A lysine on a loop, just ahead of an acidic helix, marks one edge of the binding site on triosephosphate isomerase from Thermoplasmatales. A second helix and the loop leading into it complete the surface.

The target had the sequence: MEPEIFINFKHYNNAVGTNSEKLLADFKSIKNQDSLYYCVAETDLYLQKSFPELHIYGQHVDSNGYGAFTGSVSMESLLDLGVKGSLLNHSEKRVDSSIIESIVKKSKELGFKIILCVENLDEAEKYSKLEPAYIAYEPPELIGGDISVSTARPEIIGQAAEICKGRTKLLVGAGVKTKEDVDTSMALGAAGVLIASGIIKNAKPINRLVSLMGNR

The starting design, a 92-residue minibinder, had the sequence: MSKELRRRIDEFLRSVKDPEERRQAEALFAEFRRRAAGVEDVNQIANIYFLVVLGHFKEKKISLSLAVRILRVFWPGDEEAIDFYEGFLARQ

This is the structural model for those sequences.
Amino acid sequence: MEPEIFINFKHYNNAVGTNSEKLLADFKSIKNQDSLYYCVAETDLYLQKSFPELHIYGQHVDSNGYGAFTGSVSMESLLDLGVKGSLLNHSEKRVDSSIIESIVKKSKELGFKIILCVENLDEAEKYSKLEPAYIAYEPPELIGGDISVSTARPEIIGQAAEICKGRTKLLVGAGVKTKEDVDTSMALGAAGVLIASGIIKNAKPINRLVSLMGNR
Amino acid sequence: MSKELRRRIDEFLRSVKDPEERRQAEALFAEFRRRAAGVEDVNQIANIYFLVVLGHFKEKKISLSLAVRILRVFWPGDEEAIDFYEGFLARQ
């Protein structure tokens, strides 16, 4: 099974505006785009029109439709651009649970893919019941930096995958640095990964992305 | 690979009484050492360890019982993790 790789551009200077376009042009050279997803800054979503072969997604979406909603990003306007999904509830922009429920329900009605970010198994359990297209699991335990080998806990990926089974697809959003990390996530039941600085802030982002794909 | 993990592996290999199980474990740890060579990130080391154990189990190079005992070398005393892995492997 080929892993789905979501690249979160965040708001890094080399991944916003004209630099975002340059980065997407580089990534476009990768032959197989079917499992690659590029979550770009709101100002760059129009680039979906310039790169129809790429999956360009948002980093956030609001619950409102069209109307007097100054400063909003609506699903309808994203779909008009050909953008078919978005991250939601990332740790850098958390969303109230009742609003999450409204957004996920609307997304299913419109065929829009929500990648719902969670930080622990309780959130994964709670939100998997809404059946978003994806849950992106980013627990602190996977970030690393501990010198004791016995505190590394790959089994938490498997626990999250069991929670998601039959409801939503699991993405691992923390601790993914190498192809082996992707392979472990997949072996434990994830559909793929969500990565940001590990690709975007690398000296050669395309080489880094290809290294995570391996010989697939 | 840390000195502590190396020590645990050596102690485990000495404790295996069945010659066939010892040969199977030795082959597994040889593969682990090759793939973990030069790796310093503990999470990456743990992922390699799990993948090697899973691979050997799925290829029927080790039994479930031996796989679980090998996983305890990396996660000694973590019965919740080991219970998860045993159930996971049994479903493979």

All structures and binding effects described here were computed, and however plausible, none was measured. Each step made one or more substitutions in the running best, initially the starting design. Substitutions always refer to the binder, and every residue numbered above 140 belongs to the target.

## Step 1: P76→H

The complex between the target and the P76→H variant was predicted to be less tight than that of the starting design. The loop proline had only grazed target S150, and histidine found no lasting partner. Binder F74 also lost its packing against V149, and D78 its salt bridge to R153, suggesting that the rigid proline had held its neighbours in place.

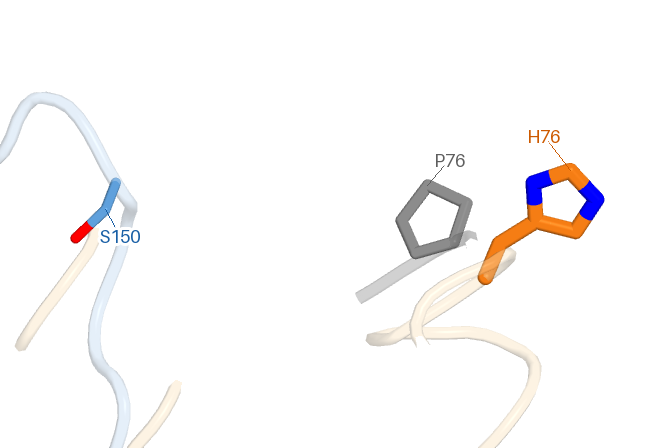
P76→H is shown near target S150, with the old side chain gray, the new one orange and target residues blue. These views use one predicted model apiece and draw its polar contacts as dashes; the text goes by what most predictions agree on, which may be fewer bonds.

## Step 2: L5→P + N47→D + L51→A

With L5→P + N47→D + L51→A installed, the binder was predicted to be far inferior, and it could not be placed reliably on the target. In helix 3, N47 had hydrogen-bonded to target D181, and L51 had rested on E180, D183 and T184. Charge repulsion from aspartate, lost packing from alanine, or a proline disrupting helix 1 could each have contributed.

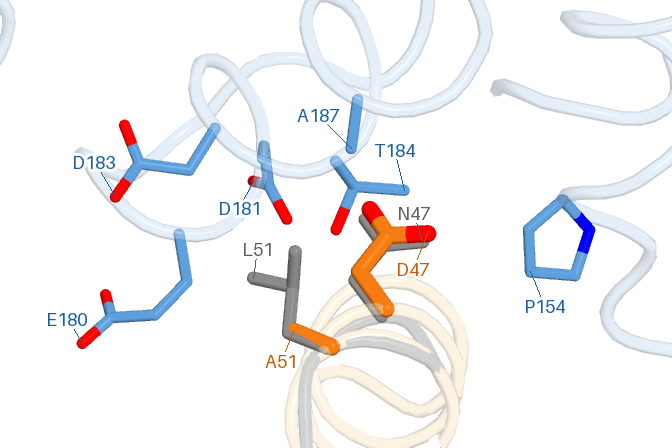
N47→D and L51→A are overlaid on the earlier pose, near target E180, D181, D183 and T184.

## Step 3: N43→H + N47→K + A81→G

The N43→H + N47→K + A81→G variant was expected to bind much less avidly than the running best. No dependable binding mode emerged. Lysine may have been too long for the space N47 occupied beside target D181 and T184, while glycine removed the methyl group that met E155 and may have loosened helix 5.

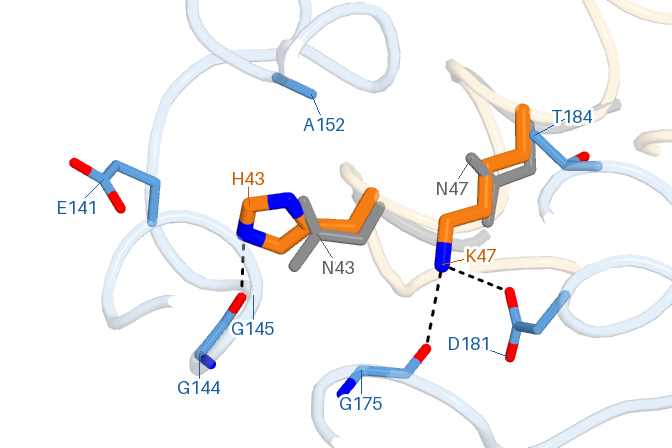
N43→H and N47→K are shown with target E141, G144, A152, D181 and T184.

## Step 4: I48→L + W75→L + F88→L

The complex with the I48→L + W75→L + F88→L variant was modelled as much weaker, and its geometry was uncertain. Binder W75 had lain against target S150 and P154 and donated a hydrogen bond to the A152 backbone, which a leucine side chain cannot do. However, I48 and F88 had also made contacts, with E180 and L188 respectively, so no single cause could be assigned.

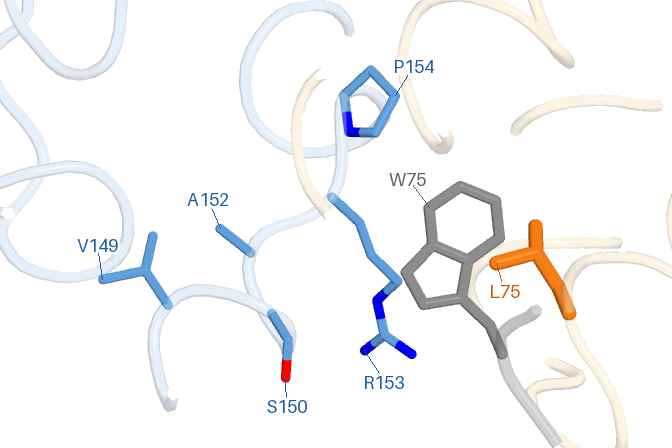
W75→L is shown beside target S150, A152 and P154.

## Step 5: F84→W

With F84→W installed, the design was predicted to be a superior binder, and it became the running best. In helix 5, phenylalanine had covered target E155, G158, Q159 and E162. Tryptophan kept that footprint, reached L188 and hydrogen-bonded to E162. Its larger ring and NH donor probably suited a surface where a glycine leaves room next to a carboxylate.

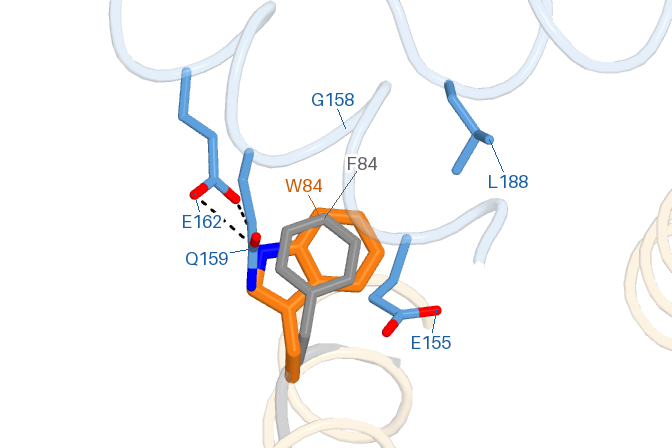
F84→W is shown against target E155, G158, Q159, E162 and L188.

## Step 6: V42→M + N43→Y + N47→S

The V42→M + N43→Y + N47→S variant was expected to bind far less avidly than the running best. In helix 3, tyrosine gained packing against target L142 and P154, while methionine kept V149 but lost I147. Serine preserved the backbone hydrogen bond to T184 but not the bond to D181, and binder W75 parted from S150. Leaving D181 without its partner may have outweighed the new packing.

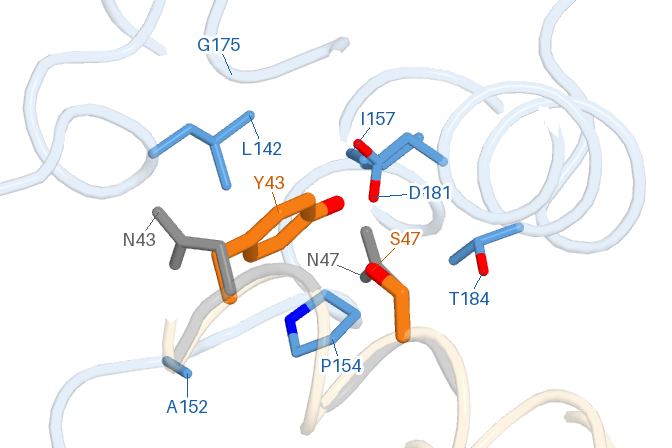
N43→Y and N47→S are shown with target L142, P154, D181 and T184.

## Step 7: V42→M + N43→Y + Q44→S

The target was predicted to bind the V42→M + N43→Y + Q44→S variant more tightly, and these substitutions were carried forward. Where N43 had merely brushed target A152, tyrosine settled among L142, A152, P154 and G175. M42 lay against S148 and V149, and position 44 exchanged packing on T178 for a hydrogen bond to D181. With N47 retained, the contrast with step 6 suggested that hydrogen bonding to D181 mattered.

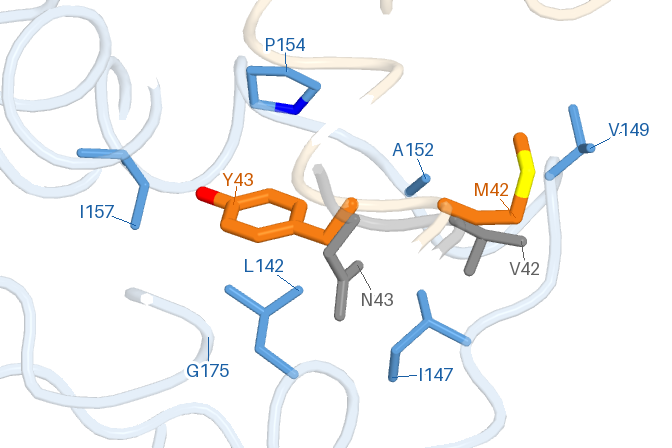
N43→Y and V42→M are shown among target L142, V149, A152, P154 and G175.

## Step 8: D41→L + A81→R + F88→Y

With D41→L + A81→R + F88→Y installed, the binder was computed to be far inferior and had no well-defined placement. Leucine could not replace the salt bridge from loop residue D41 to target K177. Arginine may have crowded E155 despite its complementary charge, and tyrosine added a hydroxyl to a ring that had faced the nonpolar L188.

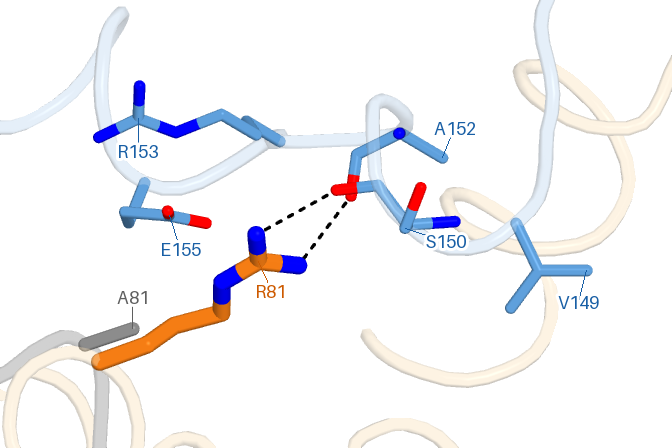
A81→R is shown near target S150, R153 and E155.

## Step 9: R35→H + M42→L + Y43→W

The R35→H + M42→L + Y43→W variant was expected to bind less avidly than the running best. Position 35, in helix 2, stayed marginal to target E180. Leucine added A152, while tryptophan added R153, I156, I157 and a hydrogen bond to the G175 backbone. These richer contacts did not explain the decline.

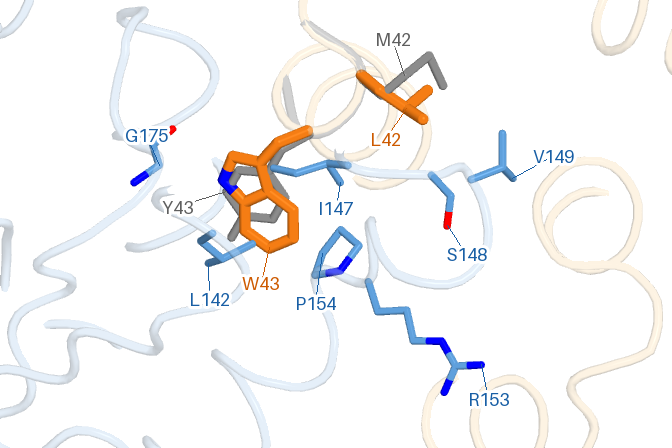
Y43→W and M42→L are shown with target L142, S148, V149, R153, P154 and G175.

## Step 10: D41→Q + M42→E + W84→L

The complex with the D41→Q + M42→E + W84→L variant was predicted to be far less tight, and no reliable structure was obtained. The substitutions neutralised the partner of target K177, put a charge where methionine had met V149, and removed the ring bonded to E162. Any of these could have been costly.

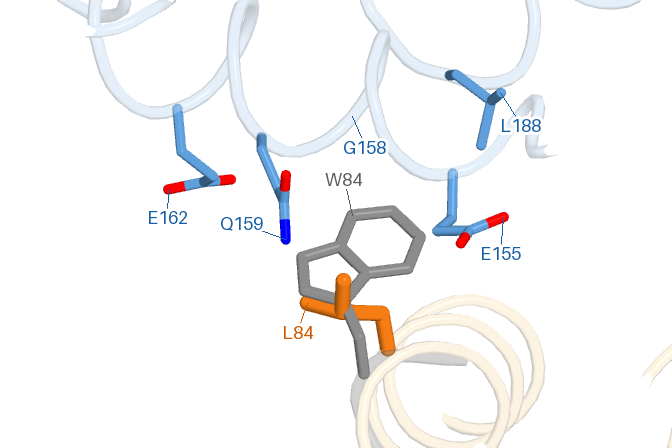
W84→L is shown against target E155, G158, Q159, E162 and L188.

## Step 11: F12→Y + N47→S + F88→W

With F12→Y + N47→S + F88→W installed, the binder was predicted to be superior, and it became the running best. Unlike in step 6, S47 hydrogen-bonded to target D181. It also packed against E180 and D181 and kept the backbone bond to T184, so its fit apparently depended on its neighbours, perhaps S44. Binder Y43 gained contact with D181, while A46 left A152 and P154. W88 met L188 as phenylalanine had, and position 12 in helix 1 remained without a steady contact. The gain could not be credited to any one substitution.

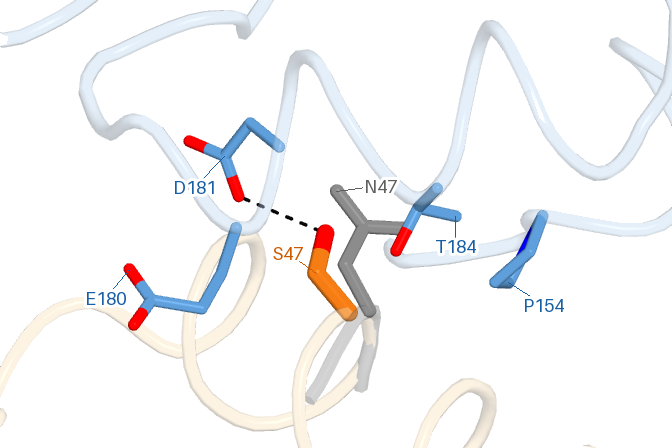
N47→S is shown with target P154, E180, D181 and T184.

## Step 12: S44→G + F50→V + L54→Q

The S44→G + F50→V + L54→Q variant was expected to bind much less avidly than the running best. Glycine gave up the hydrogen bond to target D181, and valine touched P154 instead of spanning T184 and L188. Position 54 stayed peripheral. Despite some new contacts elsewhere, the D41 salt bridge and S47 packing disappeared, suggesting that helix 3 had shifted.

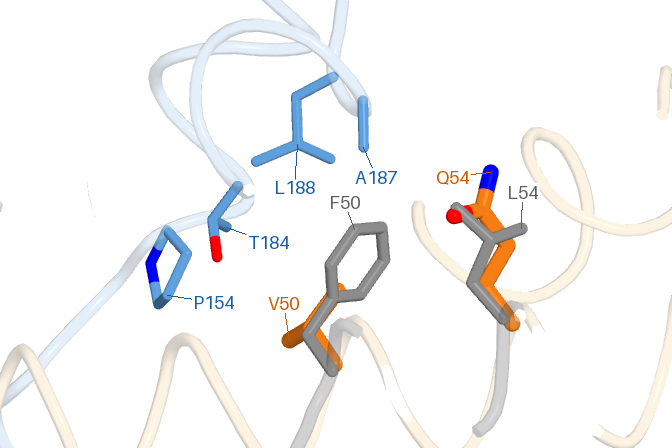
F50→V and L54→Q are shown near target P154, T184, A187 and L188.

## Step 13: S44→R + D78→T + Y85→F

The complex with the S44→R + D78→T + Y85→F variant was modelled as far weaker. Arginine formed a salt bridge with target E180 in place of the hydrogen bond to D181. Threonine lost the loop's salt bridge to R153, and phenylalanine in helix 5 packed against P154 and E155 without tyrosine's hydrogen bonds to the E155 backbone and side chain. The new ion pair apparently could not offset these losses.

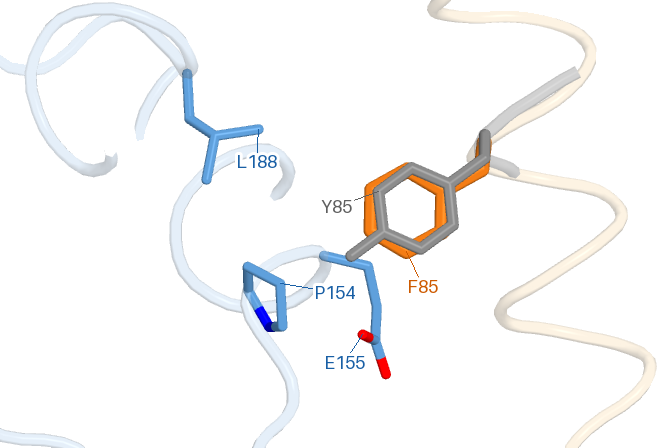
Y85→F is shown beside target P154, E155 and L188.

## Step 14: S44→D + L54→S + D78→S

With S44→D + L54→S + D78→S installed, the binder was predicted to be far inferior, and its position on the target was unresolved. Aspartate probably repelled target D181, to which S44 had hydrogen-bonded, and serine at 78 had no charge to pair with R153. L54 had only skimmed A187, though it may have supported the binder's fold.

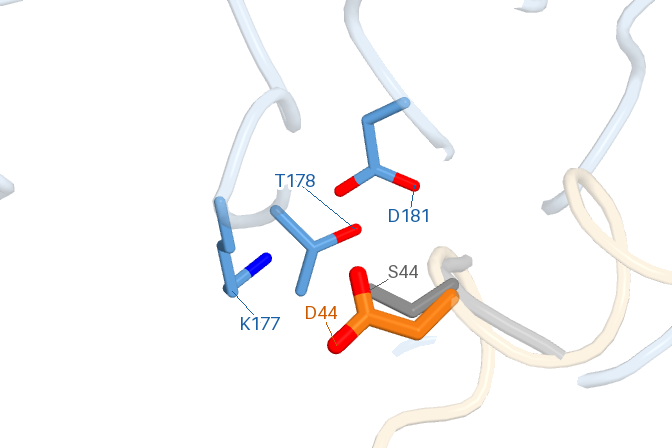
S44→D is overlaid on the earlier pose, near target K177, T178 and D181.

## Step 15: Y43→N + W84→F + Y85→F

The Y43→N + W84→F + Y85→F variant was expected to bind far less avidly than the running best. Position 43 left target L142, G175 and D181 for the loop residues D146, I147 and T151, while binder D41 lost K177 and M42 lost V149. The phenylalanines kept much of their predecessors' packing but not the hydrogen bonds to E162 and E155, which probably added to the cost.

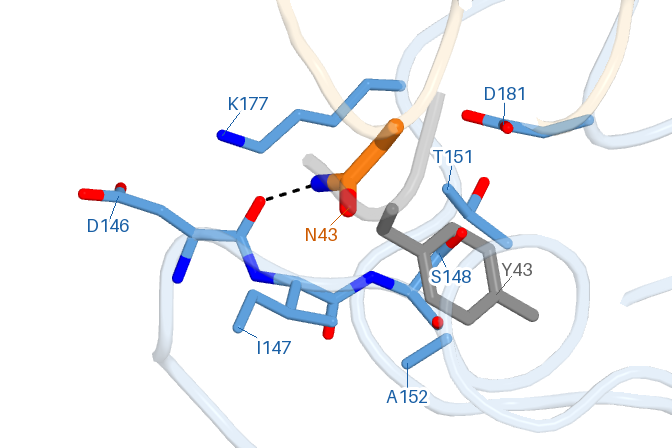
Y43→N is shown with target D146, I147, T151, K177 and D181.

## Step 16: Y43→N + S44→Q + W84→F

The target was predicted to bind the Y43→N + S44→Q + W84→F variant much less tightly. Asparagine hydrogen-bonded to target D146, S148 and T151, glutamine turned to T178 and E180 instead of D181, and phenylalanine lost E162 and L188. Binder D41 and M42 again parted from K177 and V149, hinting that Y43 had helped to seat this end of helix 3.

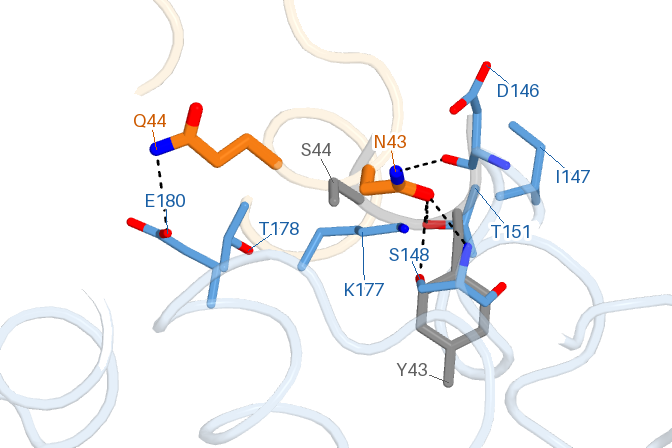
Y43→N and S44→Q are shown with target D146, S148, T151, T178 and E180.

## Step 17: D41→H + S47→N + W84→Q

With D41→H + S47→N + W84→Q installed, the binder was computed to be far inferior. Histidine touched target K177 without a salt bridge, and glutamine retained only Q159 from tryptophan's broad footprint. Asparagine still bonded to D181 and T184, as in earlier running bests, so positions 41 and 84 seemed the likelier causes.

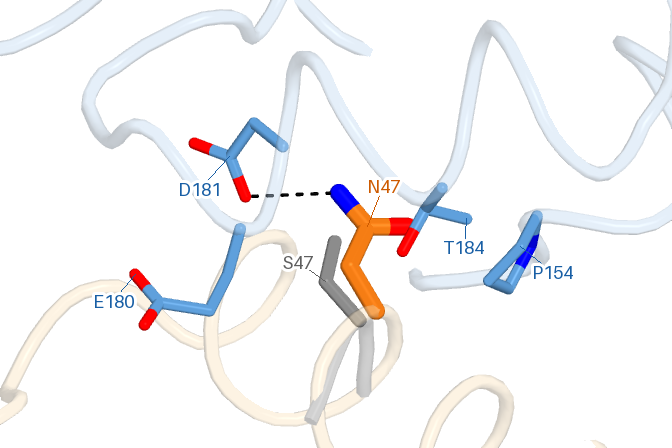
S47→N is shown with target P154, E180, D181 and T184.

## Step 18: F74→D + D78→N + Y85→M

The F74→D + D78→N + Y85→M variant was expected to bind much less avidly than the running best. Aspartate in helix 4 scarcely reached the nonpolar target V149, asparagine lost the salt bridge to R153, and methionine met E155 without hydrogen bonding. The bonds from binder W75 to A152 and W84 to E162 also vanished, suggesting a wider loosening.

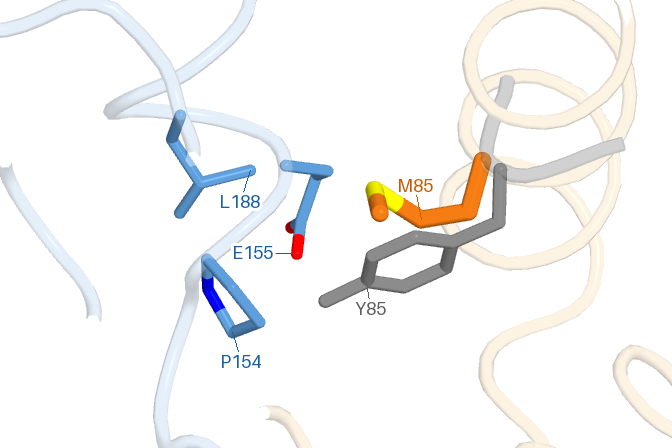
Y85→M is shown beside target P154, E155 and L188.

## The resulting design and the preferences of the site

The best design overall came from step 11 and carried F12→Y + V42→M + N43→Y + Q44→S + N47→S + F84→W + F88→W. It was predicted to bind far better than the starting design, through a confidently modelled interface.

Its sequence was: MSKELRRRIDEYLRSVKDPEERRQAEALFAEFRRRAAGVEDMYSIASIYFLVVLGHFKEKKISLSLAVRILRVFWPGDEEAIDWYEGWLARQ

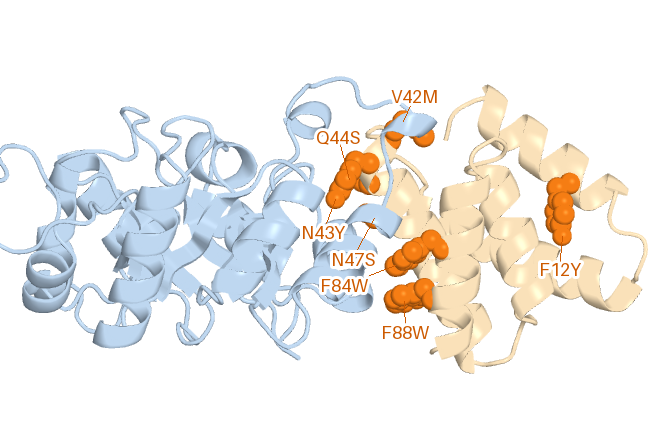
The final complex is shown with the target pale blue, the binder pale orange and side chains that differ from the start as orange spheres.

On binder helix 3, the predictions favoured small hydrogen-bond donors at 44 and 47 facing target D181, and tyrosine at 43 against L142 and G175. Nonpolar side chains surrounded them, with M42 on V149 and I48, F50 and L51 along the target helix from E180 to L188. Elsewhere they favoured aromatic rings that also donate hydrogen bonds: W75 to the A152 backbone, Y85 to E155 and W84 to E162, the last being the only improvement isolated by a single substitution. F74 and W88 covered V149 and L188, while D41, D78 and R91 formed salt bridges with K177, R153 and E162.

The predictions disfavoured histidine in place of P76. They also disfavoured designs with charges at 42, 44, 47 or 74, neutral residues at 41 or 78, glycine or arginine for A81, or smaller side chains at the interface's aromatic positions, although these patterns rested on combined substitutions. Added contacts alone did not ensure better predicted binding, and the favoured designs extended their packing while keeping the salt bridges and the hydrogen bonding to D181.